An arginine on a helix of the target, a YCII-related domain-containing protein, marks this site: it pairs with aspartates from CDR-H3 of the starting antibody Fv, amid a surface of glutamates and leucines. All structures and binding outcomes described here come from computation rather than experiment.

Target sequence: MTTQASAAPSFHVLQYKYVPDILEKRTPFREAHLSKAGEKAAQGRIVLGGALAEPVDSALFVWKNSTTEEIEEFVKADPYILNGLVTDWSIRPYMVMIGQ

Starting Fv: VH: EVQLVESGGGLVQPGGSLRLSCAASGFTFSFYFMSWVRQAPGKGLEWVSVINTGGATYYADSVKGRFTISRHNSKNTLYLQMNSLRAEDTAVYYCARSDIDDPVWGQGTTVTVSS VL: DIVMTQSPSFLSASVGDRVTITCRASQGISTELAWYQQKPGKAPKLLIYAAKHLDSGVPSRFSGSGSGTEFTLTISSLQPEDFATYYCQQFSVSGILTFGQGTKLEIK

Numbering is sequential along each chain. The prefixes H: and L: mark the binder's heavy and light chains, and unprefixed residues belong to the target.

The first candidate is H:F31V/H:D99E/H:D101T. In CDR-H1, H:Phe31 rests against Glu31, Leu34 and Ser35. In CDR-H3, H:Asp99 forms a salt bridge with Arg30, while H:Asp101 pairs with Arg26 and Arg30 and touches Leu23. In short, predicted binding is far worse, and the starting design stays. No reliable pose emerges. Removing one carboxylate and lengthening the other side chain plausibly disrupts the pairing with the arginines.

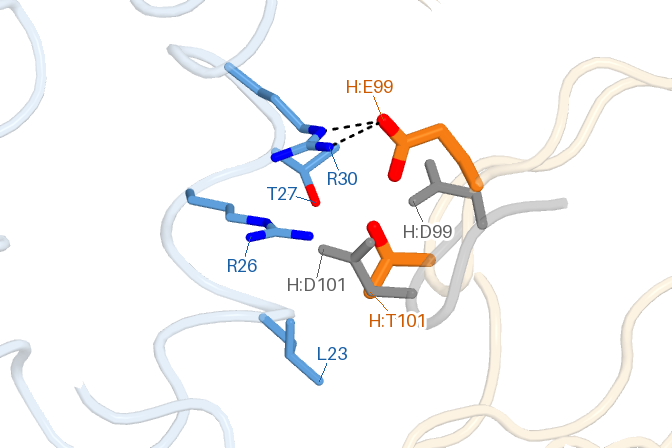
H:D101T/H:D99E near Leu23, Arg26 and Arg30, with old side chains in gray, new ones in orange and target residues in blue. Here and below, any dashes link polar atoms that lie close in one sampled model; the text counts only contacts that most of the models share.

H:Y32F/L:Y49N alters H:Tyr32, which lies against Glu31 and hydrogen-bonds to it, and framework residue L:Tyr49, which grazes Leu23 and Glu24. Upon these replacements, the complex is predicted to form far less readily. The binder cannot be placed with confidence, but loss of the hydroxyl facing Glu31 is a reasonable suspect.

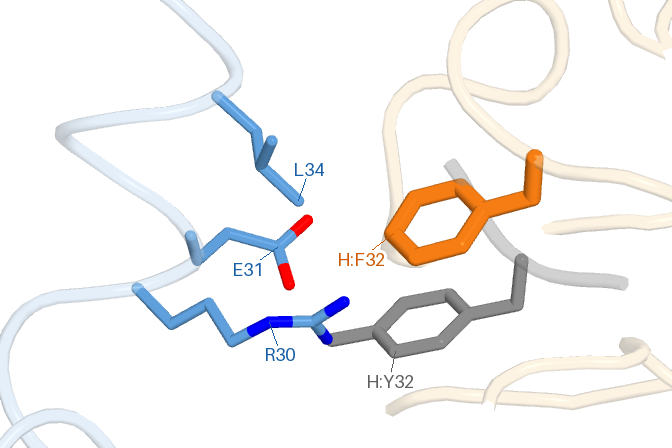
H:Y32F beside Arg30, Glu31 and Leu34.

H:F31I/L:G28T replaces the ring lying on Glu31, Leu34 and Ser35, along with a CDR-L1 glycine that has no lasting target contact. With this pair on the binder, modelled binding falls sharply, leaving no dependable pose. A β-branched side chain may fit poorly at H:31, as valine also might, or CDR-L1 may need glycine's backbone freedom.

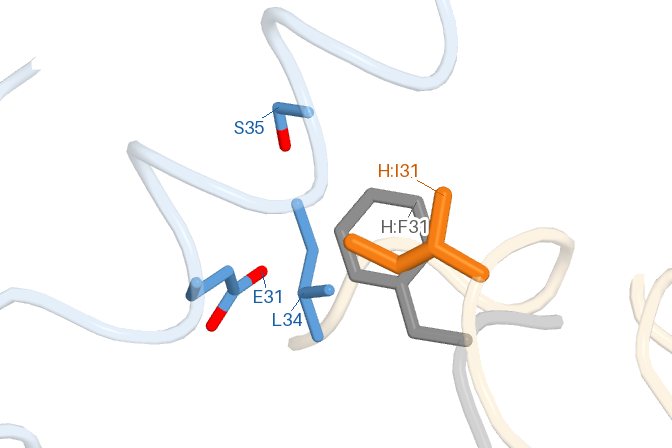
H:F31I beside Glu31, Leu34 and Ser35.

H:Y32Q/H:D99Y/L:E32I changes partners of Glu31 and Arg30, plus L:Glu32. That glutamate touches Ala53 and Glu54 in a target loop and hydrogen-bonds to the backbone of Glu54 and Val56, despite the nearby like charge of Glu54. Judged against the starting design, still the best so far, the candidate has greatly diminished predicted binding. Its pose is unresolved; lost polar interactions probably outweigh any relief of repulsion.

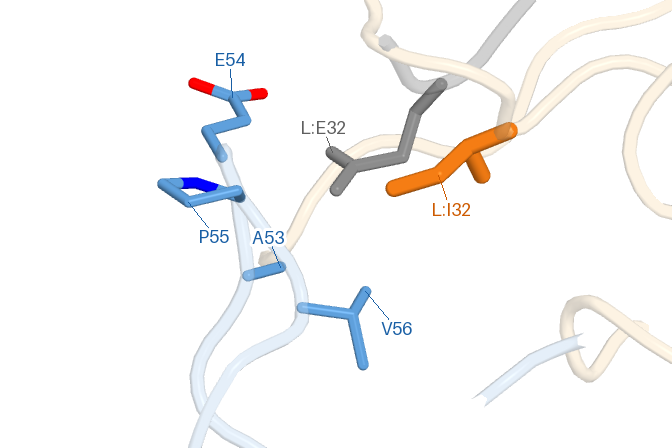
L:E32I beside Ala53, Glu54, Pro55 and Val56.

L:S30F/L:H53Y replaces a CDR-L1 serine touching Glu54 and a CDR-L2 histidine that only brushes Glu24. The prediction, briefly, is better binding, and both replacements are carried forward. L:Phe30 covers Glu54 and Pro55, and L:Tyr53 settles against Glu24, although L:Glu32 loses its bond to Val56. The larger rings probably help by burying the proline and the aliphatic stems of the glutamates.

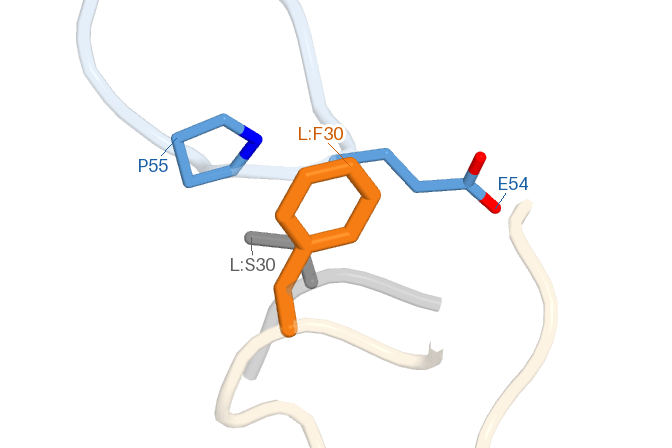
L:S30F beside Glu54 and Pro55.

L:Y53N/L:V93R exchanges the new tyrosine on Glu24 and a CDR-L3 valine that now touches Glu54. After this change, the complex is expected to form much less readily, and the pair is dropped. No trustworthy structure is available to explain why. Asparagine may be too small to cover Glu24, or arginine may fit badly despite the neighboring negative charge.

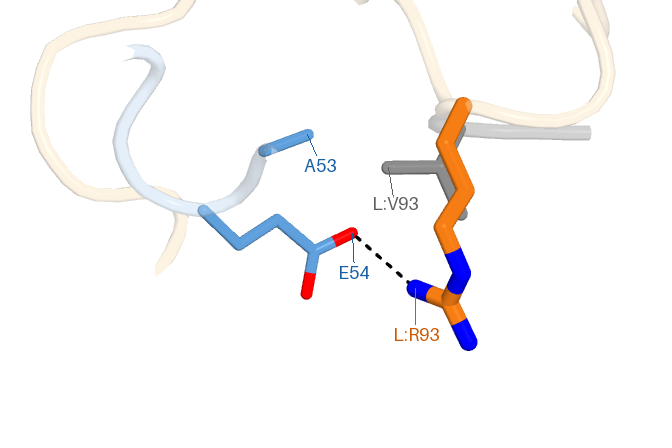
L:V93R beside Ala53 and Glu54.

H:F27Y/H:D101L/L:F30Y alters a phenylalanine skimming Glu31, the aspartate paired with Arg26 and Arg30, and the ring over Glu54 and Pro55. These replacements put computed binding far below that of the best design so far. The pose is uncertain, but leucine cannot form salt bridges, making it a likelier cause than the added hydroxyls.

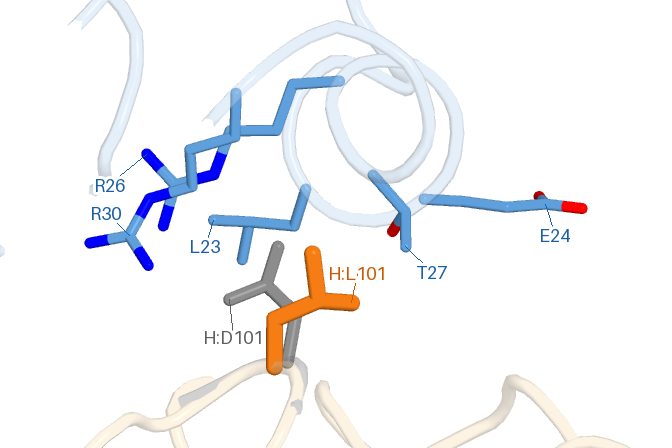
H:D101L near Leu23, Arg26, Thr27 and Arg30.

H:T28Y/L:E32Y/L:S94L replaces a threonine hydrogen-bonded to Glu31, the glutamate bonded to the Glu54 backbone, and a serine without steady target contact. Compared with the best design so far, it confers improved predicted binding, and all three replacements are kept. H:Tyr28 bonds to Glu31 through its own backbone and leans on Ser35. L:Tyr32 lies against Glu54 and bonds to the backbone of Glu54 and Val56, while L:Leu94 stays off the target. Elsewhere, H:Phe31 shifts from Ser35 to Gly38, H:Tyr32 reaches Leu34, and L:Ala50 meets Leu23. One plausible benefit is that L:Tyr32 holds the loop without charge repulsion, though its share is not isolated.

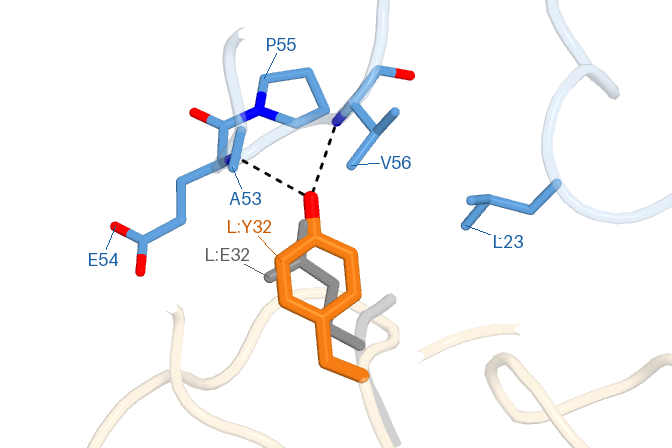
L:E32Y beside Ala53, Glu54, Pro55 and Val56.

L:Y49P/L:Y53F changes tyrosines that both now rest on Glu24. The upshot is likely no change in binding, so the tyrosines remain. L:Pro49 leaves the interface, L:Phe53 spans Leu23 and Glu24, and L:Phe30 regains a lapsed contact with Pro55. The gained packing may offset what is lost.

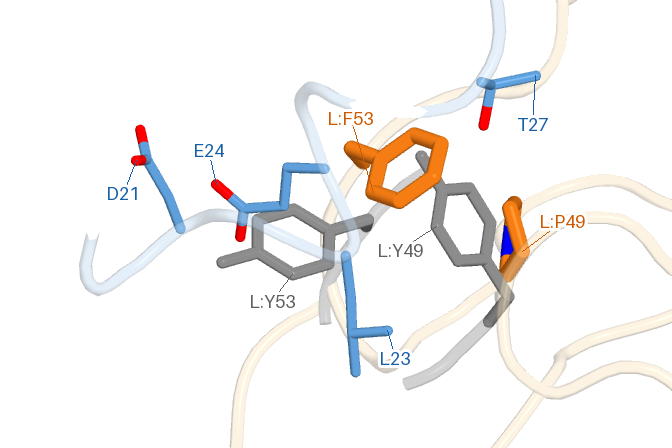
L:Y49P/L:Y53F near Asp21, Leu23, Glu24 and Thr27.

H:T53V/L:F30N/L:Y32S replaces a noncontacting CDR-H2 threonine and both CDR-L1 rings on Glu54, including the one bonded to the loop backbone. Upon these replacements, the modelled complex forms far less readily, and the candidate is set aside. H:Val53 and L:Ser32 make no stable contact, L:Asn30 scarcely reaches Glu54, and L:Ala50 loses Leu23. Short polar side chains seem unable to cover the loop as the rings do.

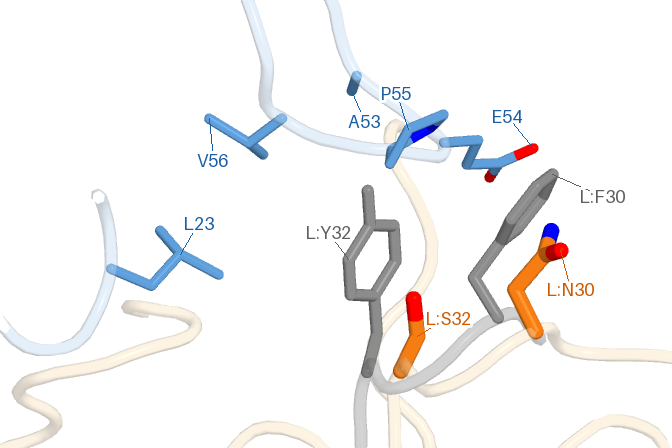
L:F30N/L:Y32S beside Ala53, Glu54, Pro55 and Val56.

H:Y32W/L:F30N/L:Y32R changes the same rings on Glu54, together with the tyrosine that bonds to Glu31 and touches Leu34. With these on the binder, predicted binding drops steeply, and none is retained. H:Trp32 contacts Arg30 and Leu34 but lacks the Glu31 bond, which H:Tyr28 also loses. L:Asn30 touches Glu54, and L:Arg32 trades the backbone bonds for a salt bridge with Glu54. L:Tyr49 and L:Ala50 lose their packing, while L:Tyr53 bonds to Asp21 and H:Tyr28 reaches Gly38. The new interactions apparently cannot repay the lost hydrogen bonds and packing.

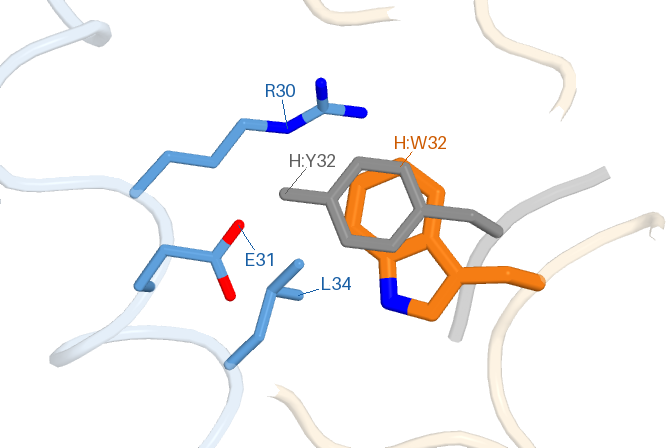
H:Y32W beside Arg30, Glu31 and Leu34.

H:D102N/L:V93L replaces a CDR-H3 aspartate at the edge of Thr27 and the valine against Glu54. Relative to the best design so far, it confers improved computed binding and is adopted. H:Asn102 remains peripheral, and L:Leu93 rests on Ala53. L:Phe30 picks up Pro55 and L:Tyr53 touches and hydrogen-bonds to Asp21, whereas L:Tyr32 loses its Val56 bond and L:Ala50 its packing on Leu23. Either a better hydrophobic fit or less negative charge near an acidic surface could explain the gain.

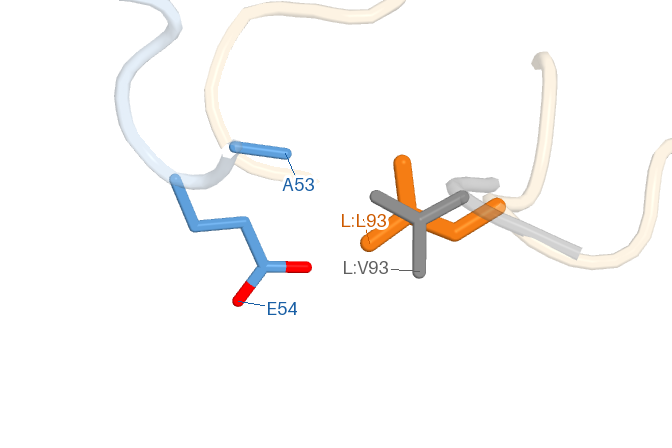
L:V93L beside Ala53 and Glu54.

H:Y28G/H:D101S/L:L93I alters the tyrosine along Glu31, Leu34 and Ser35, the aspartate bridging Arg26 and Arg30, and the leucine on Ala53. In brief, binding is likely much worse, and the candidate is discarded. No credible pose results. Like the earlier candidates lacking H:Asp101, it suggests a need for that charge, although losing the ring may also matter.

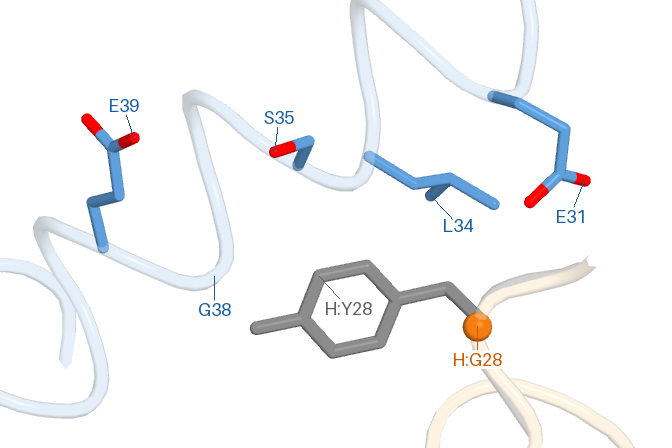
H:Y28G, laid onto the earlier design's pose, near Glu31, Leu34, Ser35 and Gly38.

L:Y32E/L:Y49W restores glutamate in place of the tyrosine bonded to the Glu54 backbone and enlarges the framework ring on Glu24. With these replacements, the complex is predicted to form less readily, so neither is kept. L:Trp49 covers Leu23 and Glu24, but L:Glu32 hardly meets Glu54. Repulsion between the glutamates and the missing backbone bond are probable causes.

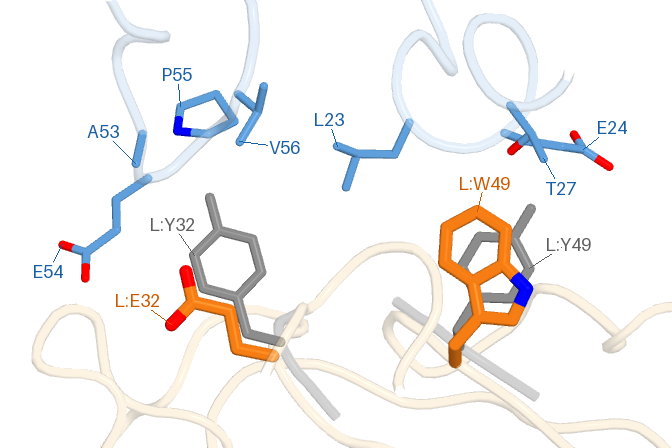
L:Y32E/L:Y49W near Leu23, Glu24, Glu54 and Val56.

H:F27R/H:D99L/L:A50P replaces an aspartate paired with Arg30, plus a phenylalanine and an alanine that lightly touch Glu31 and Leu23, respectively. On the binder, this set sends expected binding far below the best design so far, with no well-defined pose. The lost salt bridge is a likely contributor, and proline may also distort CDR-L2.

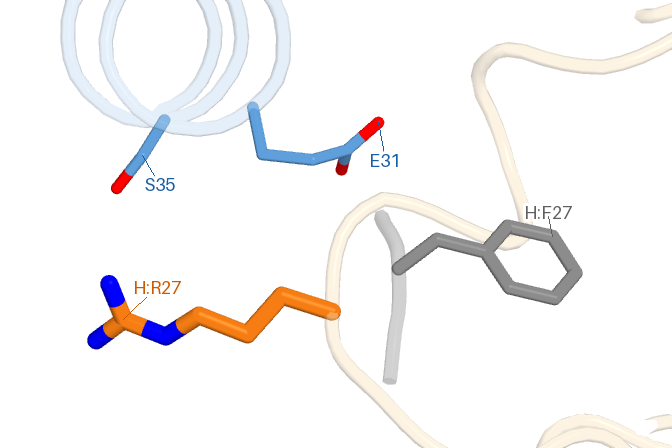
H:F27R, laid onto the earlier design's pose, near Glu31 and Ser35.

H:F31L/H:N52Q/H:I100L changes the ring on Leu34 and Gly38, a CDR-H2 asparagine without steady contact, and the isoleucine on Leu23. Judged against the best design so far, it confers improved predicted binding, and all three replacements are kept. H:Leu31 retains Leu34, H:Leu100 retains Leu23, H:Gln52 stays off the target, and H:Tyr28 takes over Gly38. Leucine, which lacks β-branching, may suit H:31 better than valine or isoleucine, but such similar contacts do not clearly explain the gain.

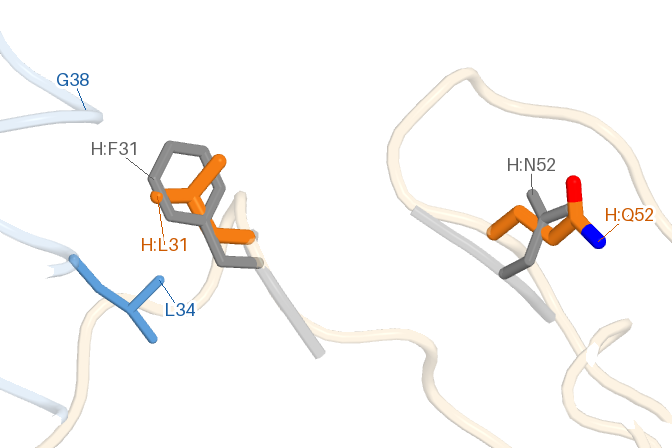
H:F31L/H:N52Q shown with Leu34 and Gly38.

This last candidate is the best overall, with a confidently modelled interface and far better predicted binding than the start. It carries H:T28Y/H:F31L/H:N52Q/H:I100L/H:D102N and L:S30F/L:E32Y/L:H53Y/L:V93L/L:S94L.

Final Fv: VH: EVQLVESGGGLVQPGGSLRLSCAASGFYFSLYFMSWVRQAPGKGLEWVSVIQTGGATYYADSVKGRFTISRHNSKNTLYLQMNSLRAEDTAVYYCARSDLDNPVWGQGTTVTVSS VL: DIVMTQSPSFLSASVGDRVTITCRASQGIFTYLAWYQQKPGKAPKLLIYAAKYLDSGVPSRFSGSGSGTEFTLTISSLQPEDFATYYCQQFSLLGILTFGQGTKLEIK

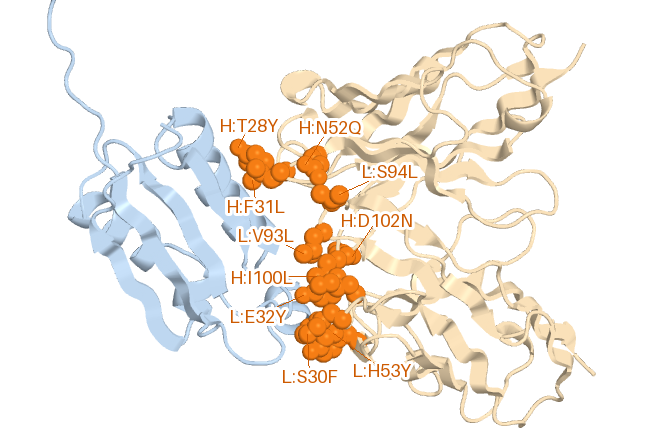
The whole final complex, with the target in pale blue, the binder in pale orange and side chains that differ from the start as orange spheres.

Because every candidate combines replacements, preferences at single positions remain inferences. The predictions favor a polar core, with H:Asp99 and H:Asp101 facing Arg30, the latter also reaching Arg26, and H:Tyr32 hydrogen-bonded to Glu31. Around it they favor leucines at H:31, H:100 and L:93, against Leu34, Leu23 and Ala53, respectively. They also favor neutral aromatic rings: H:Tyr28 along Ser35 and Gly38, L:Tyr53 by Asp21 and Glu24, and L:Phe30 and L:Tyr32 on the Glu54 loop, with the tyrosine bonding to its backbone. They disfavor candidates that replace the core aspartates or H:Tyr32, put β-branched residues at H:31, shrink the CDR-L1 rings, or meet Glu54 with a charged side chain of either sign.